# Designing a minibinder against Elongation factor P

Target, Elongation factor P: MKAAMELRQGNVYVKDNTPYLILKADRHQSTSGKKARAAEMKFKIKDLISGKVQEITVLSTDMMNDIILDRAQMQYLYQMDGEYYFMNQETFEQMTLTEDDLGDAVDFLVDEMVIQVLLYEERAVGVELPNTVVREITYTEPGLKGDTIGRATKPATIETGYQLQVPLFCNIGDKIRIDTRTGEYMERAN

Starting binder: RTIEERALAFFDSEMAKADAAEQAIVRRYLDEYRRAGGRMSRSDLFDLFKRLLRELPELRRRR

Folding the sequences together gives this model.
């Protein structure tokens, strides 16, 4: 248990058996009308079960049930009928995640990739990818075409089918580093 | 738990879930594990289980 003023972005708390991730925490003093009695915390929070985002205001002294989520390193095995199968590297226990569970992570998912799965009471409530990945370009156009002179970037497709903008000097077969949080090209990694 | 205990628990769990055709597949991989003396590195054991788990969906797909 911690007071609301002790919580920061990235902290998780439980209310009514539901885990909430704090996305943003701001200290706020009420000055409306008369002098404010007590400081408040304004939290932008995510319900980790529903995925819904909302804002709440609490007294800075309100006690909150903070927790630390369990993390499991899971290796991707295969996909079948929209379900993605993983196995825990330590325990060999299996877990199935949906596209909704994975979100944008599916754009980078390759055989044998290891991700972290965030757990609340054995339920997957989030995934974390490595911050960067190296992937191979499987299709892109030549750097210059007739009336397209002057473009800074061009579309390229990587081995997962994900499409992103790359510099004109990139070619089919190049390996590139991609920021998994933005989906953007960082550098060639040949 | 030891890695050997986890391995045997994995095989017991897969055998319990399996129908007769699937049990034959699970038994083939269990036999491979036993031929290694019941001792494999974590990496080798993970690869063994991965091969097993990939073979089972193929059989189920044909049903």
């Amino acid at each position: 248990m911690k007071a609301a003023m002790e919580l920061r972005q990235g902290n998780v708390y439980v209310k009514d058996n539901t885990p909430y991730l704090i996305l943003k925490a701001d200290r706020h003093q009420s000055t409306s009308g008369k002098k404010a009695r007590a400081a408040e915390m304004k939290f932008k929070i995510k319900d980790l079960i529903s995925g819904k985002v909302q804002e709440i205001t609490v007294l800075s002294t309100d006690m909150m049930n903070d927790i630390i989520l369990d993390r499991a390193q899971m290796q991707y095995l295969y996909q079948m009928d929209g379900e993605y199968y993983f196995m825990n590297q330590e325990t060999f226990e299996q877990m199935t995640l949906t596209e909704d569970d994975l979100g944008d992570a599916v754009d980078f998912l390759v055989d044998e990739m290891v991700i972290q799965v965030l757990l609340y009471e054995e339920r997957a409530v989030g995934v974390e990818l490595p911050n960067t990945v190296v992937r191979e370009i499987t299709y892109t156009e030549p750097g210059l075409k007739g009336d397209t002179i002057g473009r800074a970037t061009k579309p390229a497709t990587i081995e997962t089918g994900y499409q992103l903008q790359v510099p004109l000097f990139c070619n089919i077969g190049d390996k590139i580093r991609i920021d998994t949080r933005t989906g953007e090209y960082m550098e060639r990694a040949n | 738990r030891t890695i050997e205990e986890r391995a045997l628990a994995f095989f017991d769990s897969e055998m319990a879930k399996a129908d007769a055709a699937e049990q034959a597949i699970v038994r083939r991989y269990l036999d491979e594990y036993r031929r290694a003396g019941g001792r494999m590195s974590r990496s080798d054991l993970f690869d063994l289980f991965k091969r097993l788990l990939r073979e089972l969906p193929e059989l189920r797909r044909r049903r």

Every structure and every effect on binding described here comes from computation, not from experiment.

## 1. Candidate F46V

F46V, in binder helix 3, ranks worse than the starting design, our initial reference. The phenylalanine lies against target Q75, M87, Q89 and F92, and valine is probably too short to span that patch. The candidate has no reliable pose, so its own contacts are unknown.

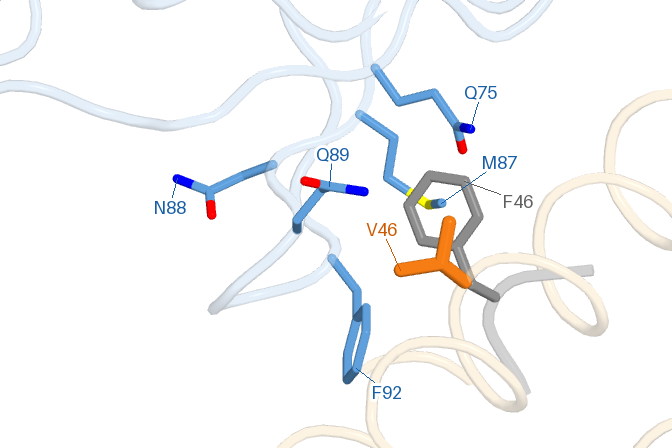
F46V near target Q75, M87, Q89 and F92, with the old side chain in gray, the new one in orange and target residues in blue. These views use one predicted model apiece and draw its polar contacts as dashes; some don't hold up in repeat predictions, and the text doesn't count them.

## 2. Candidate E14F/F46M/F49W

The predicted effect of E14F/F46M/F49W is strongly negative. In the reference, E14 on binder helix 1 hydrogen-bonds to target Q94, while F46 and F49 both meet target M87 and F92. Removing a polar partner while reshaping two hydrophobic contacts may spoil the fit, but the pose is uncertain and no single substitution can be blamed.

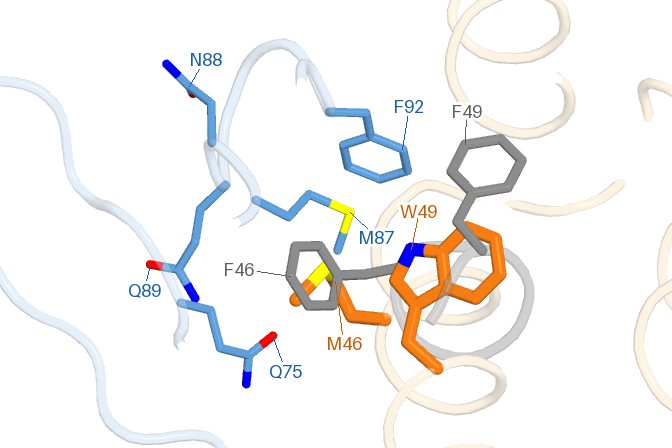
F46M and F49W beside target Q75, M87, Q89 and F92.

## 3. Candidate F49Y/K50H/L53I

With F49Y/K50H/L53I, all in helix 3, the binder ranks far worse. Its original K50 hydrogen-bonds to target Q75, rests on L77 and forms a salt bridge with E112, a combination that the shorter, mostly neutral histidine is unlikely to reproduce. The other substitutions add a hydroxyl and move a branch point near target M87. Without a dependable pose or separate tests, the cause stays open.

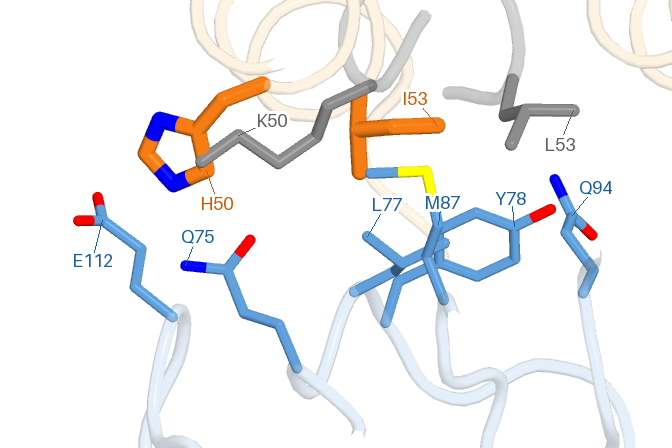
K50H and L53I with target Q75, L77, M87, Q94 and E112.

## 4. Candidate F10I

F10I, in helix 1, ranks worse. Binder F10 only grazes target M87, F92 and Q94, and the candidate cannot be placed with confidence. Such light contacts do not explain the loss.

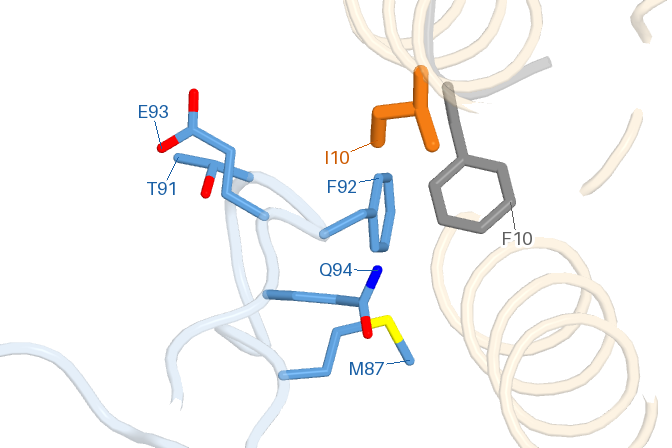
F10I near target M87, F92 and Q94.

## 5. Candidate F10Y/K17Y/R42G

F10Y/K17Y/R42G has a negative predicted effect. Binder F10 and K17 hardly reach the target, whereas R42 hydrogen-bonds to the backbone of target E90 and lies against E90 and F92. Glycine removes that side chain and may loosen helix 3, although the pose is unreliable and either tyrosine could also contribute.

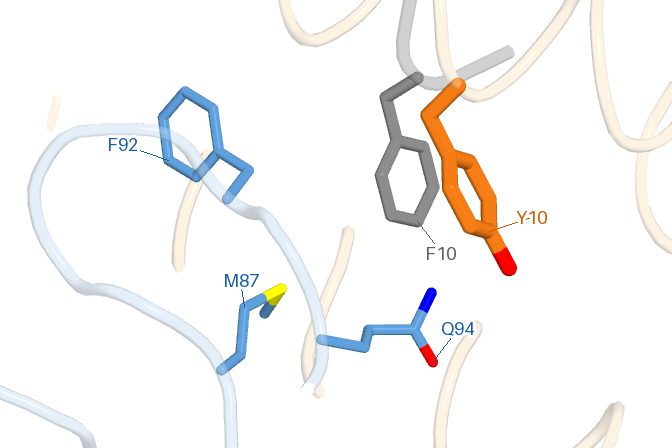
F10Y, overlaid on the earlier design's pose, near target M87, F92 and Q94.

## 6. Candidate L45F

L45F ranks far worse, so the starting design remains the reference. L45, on binder helix 3, is one of several side chains around target F92. A larger, rigid ring may crowd this cluster, though no trustworthy pose is available to show it.

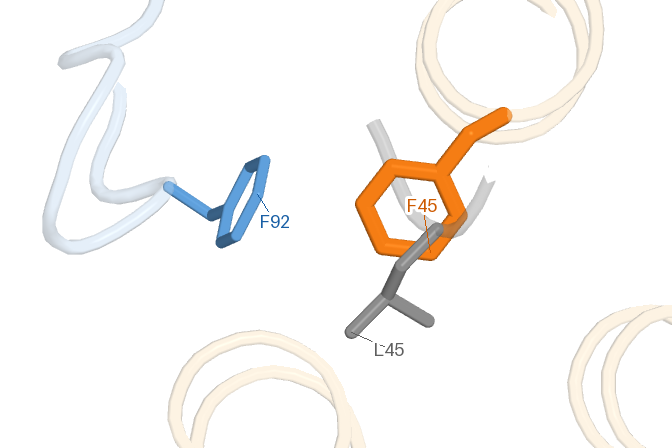
L45F beside target F92.

## 7. Candidate R6N

R6N, in helix 1, ranks far better and becomes the reference. Like the arginine, the asparagine sits against target T91 and F92, but it adds a hydrogen bond to the backbone of target E90. Its short amide plausibly suits a close approach to this loop, with less flexibility to give up. Elsewhere, binder R1 gains a salt bridge with target E93, and binder F10 settles onto target F92.

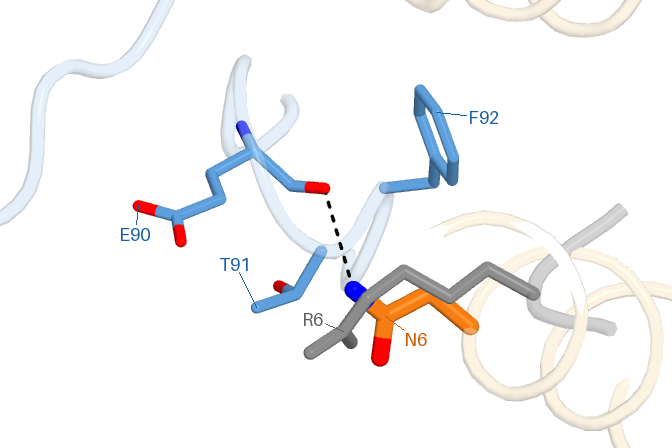
R6N with target E90, T91 and F92.

## 8. Candidate F46I

Added to the R6N reference, F46I has a strongly negative predicted effect. Isoleucine still meets target Q89 and F92 but no longer reaches Q75 or M87. Binder R1, N6 and L53 also lose their contacts with target E93, F92 and M87, respectively. In this sequence context, the smaller side chain appears to leave the patch underfilled.

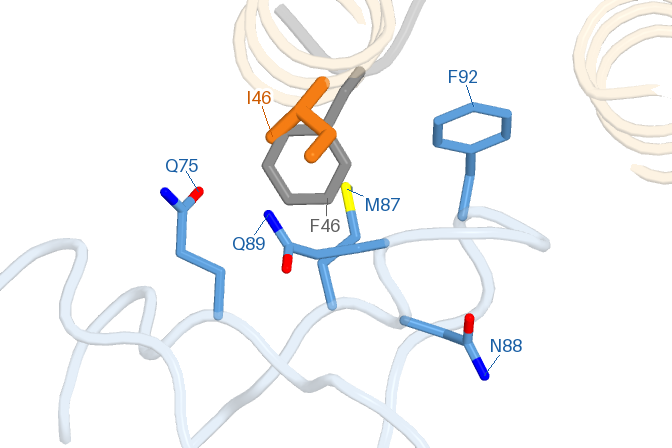
F46I among target Q75, M87, Q89 and F92.

## 9. Candidate R54M

R54M, in helix 3, ranks worse. In the current reference, binder R54 only brushes target E112, while the methionine rests on target Y78. That added contact does not account for the result; losing a positive charge near an acidic part of the target may matter more.

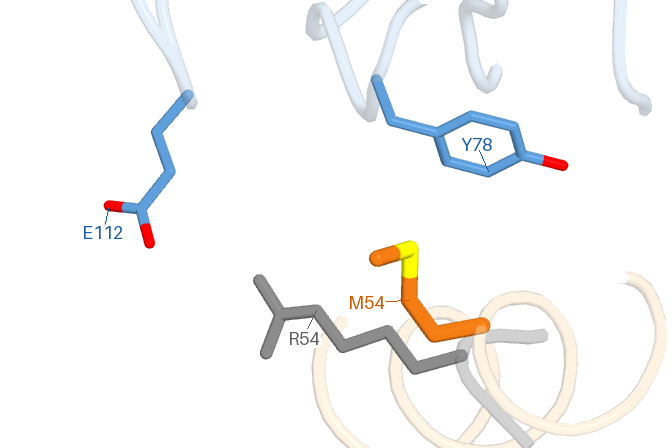
R54M near target Y78 and E112.

## 10. Candidate R1P

For R1P, at the binder's N-terminus, the predicted effect is negative. The salt bridge with target E93 disappears, and proline makes no lasting contact in its place. Binder I3 and R42 also come away from target F92, so the cost may involve packing as well as charge.

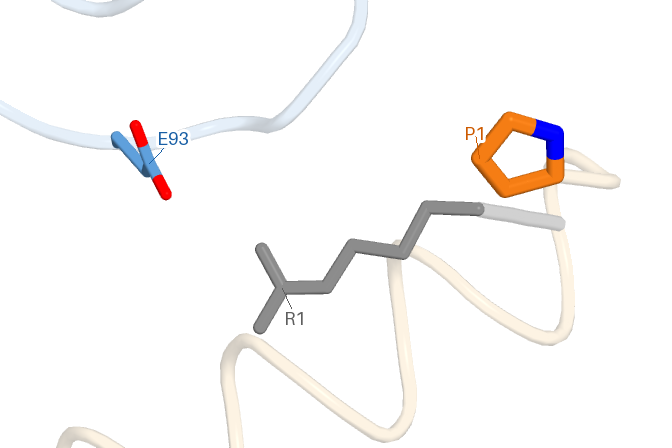
R1P beside target E93.

## 11. Candidate E14Q

E14Q ranks worse. The binder's glutamate hydrogen-bonds to target Q94, whereas glutamine scarcely reaches it. A charged carboxylate is probably the better acceptor for that amide. Three other pairings go too: binder R1 with target E93, binder R42 with target F92, and binder P57 with target Y78.

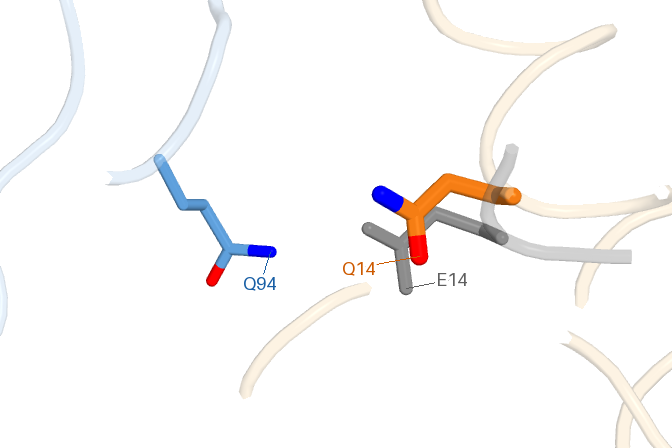
E14Q beside target Q94.

## 12. Candidate P57D

The predicted effect of P57D, late in helix 3, is negative. Proline lies against target Y78, and aspartate exchanges that packing for a hydrogen bond to the same residue. The bond may not repay the cost of drawing a carboxylate partly out of water. Binder R1, R42 and L53 also lose target E93, F92 and M87, respectively.

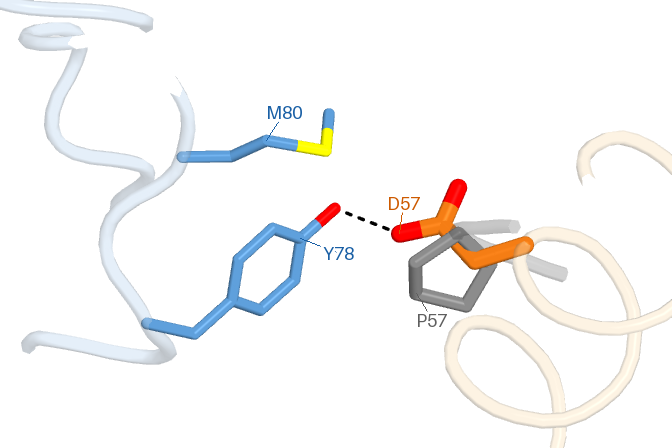
P57D near target Y78 and M80.

## 13. Candidate L53S

L53S, in helix 3, ranks far worse. Leucine covers target M87 and Q94, while serine offers only a hydrogen bond to Q94. Binder F10 and R61 gain contacts with target E93 and D81, but binder N6 stops packing against target T91 and F92, and the R1 salt bridge breaks. The new contacts seem a poor substitute for nonpolar bulk here.

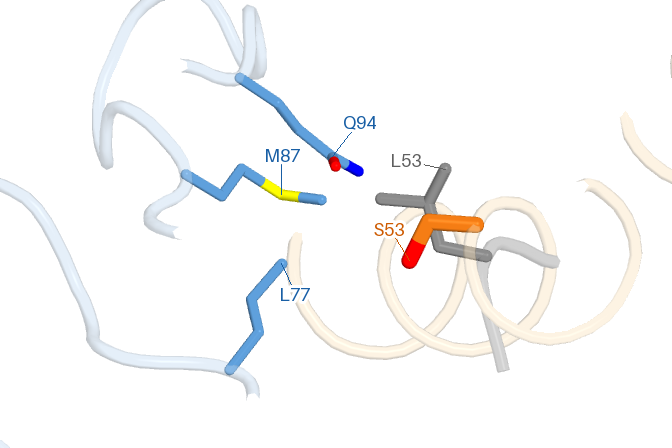
L53S with target L77, M87 and Q94.

## 14. Candidate K50N

K50N has a negative predicted effect. Asparagine keeps the hydrogen bond to target Q75 but gives up the L77 packing and the E112 salt bridge, presumably because it lacks lysine's length and charge. The pose also shifts: binder N6 moves its hydrogen bond from the target's E90 backbone to that of T91, binder F10 trades target F92 for M87, and binder L53 leaves M87.

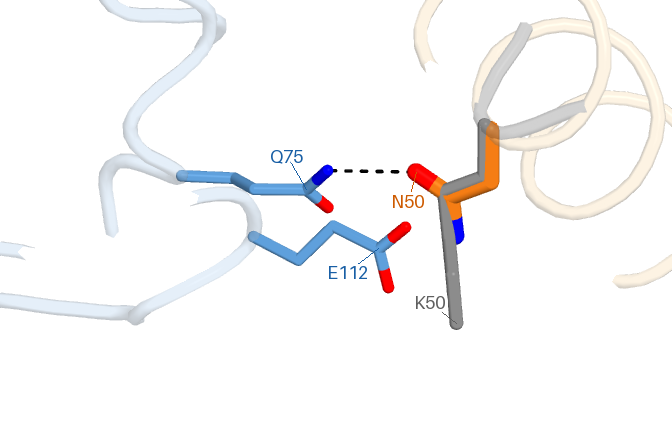
K50N near target Q75 and E112, with the old binder overlaid on the new pose.

## 15. Candidate R61Y

R61Y, near the end of helix 3, ranks worse, leaving R6N as the only substitution kept so far. Both side chains lie against target M80, so the local contact explains little. The cost may arise elsewhere, as binder R1, R42 and P57 lose target E93, F92 and Y78, respectively.

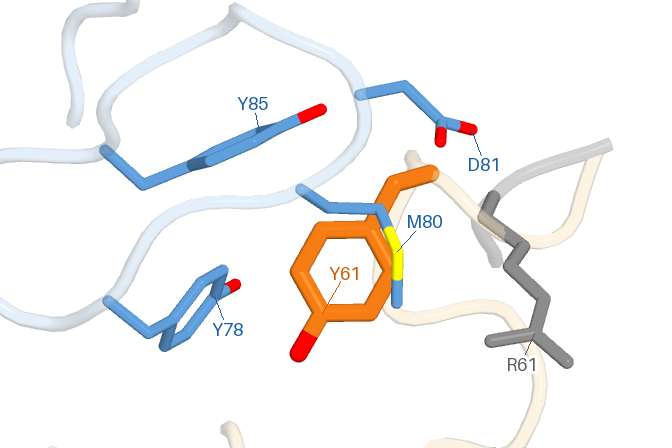
R61Y among target Y78, M80, D81 and Y85.

## 16. Candidate S13R/F46I/D47R

S13R/F46I/D47R ranks better and becomes the reference. Binder S13 and D47 have no stable target contacts, but R13, on helix 1, hydrogen-bonds to the backbone of target T91, and R47, on helix 3, forms a salt bridge with target E112. Binder K50 gives up its bonds to target Q75 and E112 for the L77 backbone and D111. Binder F10 and R42 gain packing against target M87 and Q89, while the R1 salt bridge is lost.

Binder I46 now reaches target Q75, M87, Q89 and F92, just as phenylalanine does. Since F46I alone ranks far worse, one or both arginines probably compensate, perhaps by seating the binder so that isoleucine fits. Their separate contributions are untested.

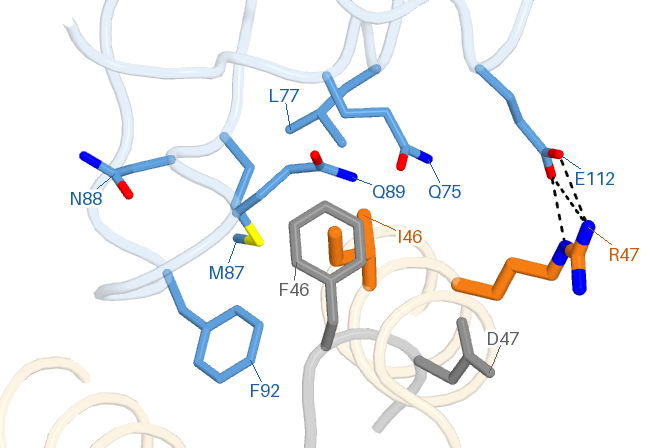
F46I and D47R with target Q75, M87, Q89, F92 and E112.

## The final design and what the target wants

The best design overall carries R6N/S13R/F46I/D47R. It ranks far better than the start, and its interface is predicted with confidence.

Final binder: RTIEENALAFFDREMAKADAAEQAIVRRYLDEYRRAGGRMSRSDLIRLFKRLLRELPELRRRR

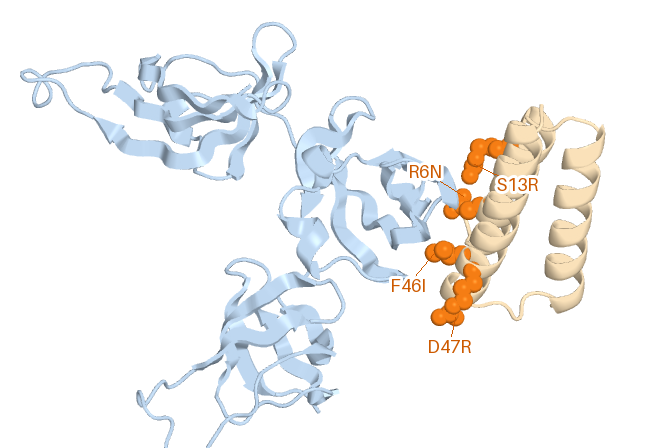
The final complex, with the target in pale blue, the binder in pale orange and the side chains that differ from the start as orange spheres.

The predictions favor a closely fitted hydrophobic surface around target F92 and M87, built from binder I3, F10, L45, F49 and position 46. Phenylalanine suits position 46, and isoleucine is favored only in the combination with R13 and R47. Nearby, binder position 53 prefers leucine to a small polar residue.

Around this core, they favor side chains that hydrogen-bond to the backbone of the target's Q89–T91 loop: a short amide at binder position 6, with arginines at 13 and 42. A carboxylate at binder position 14 suits target Q94, and long, positive side chains at 47 and 50 complement target E112 and D111.

The predictions argue against enlarging binder L45, shrinking F10 or F46 in isolation, or neutralizing E14, K50 or R54. They also disfavor trading packing for a hydrogen bond at binder positions 53 and 57. The favored substitution at position 6 adds its hydrogen bond while keeping the packing already there.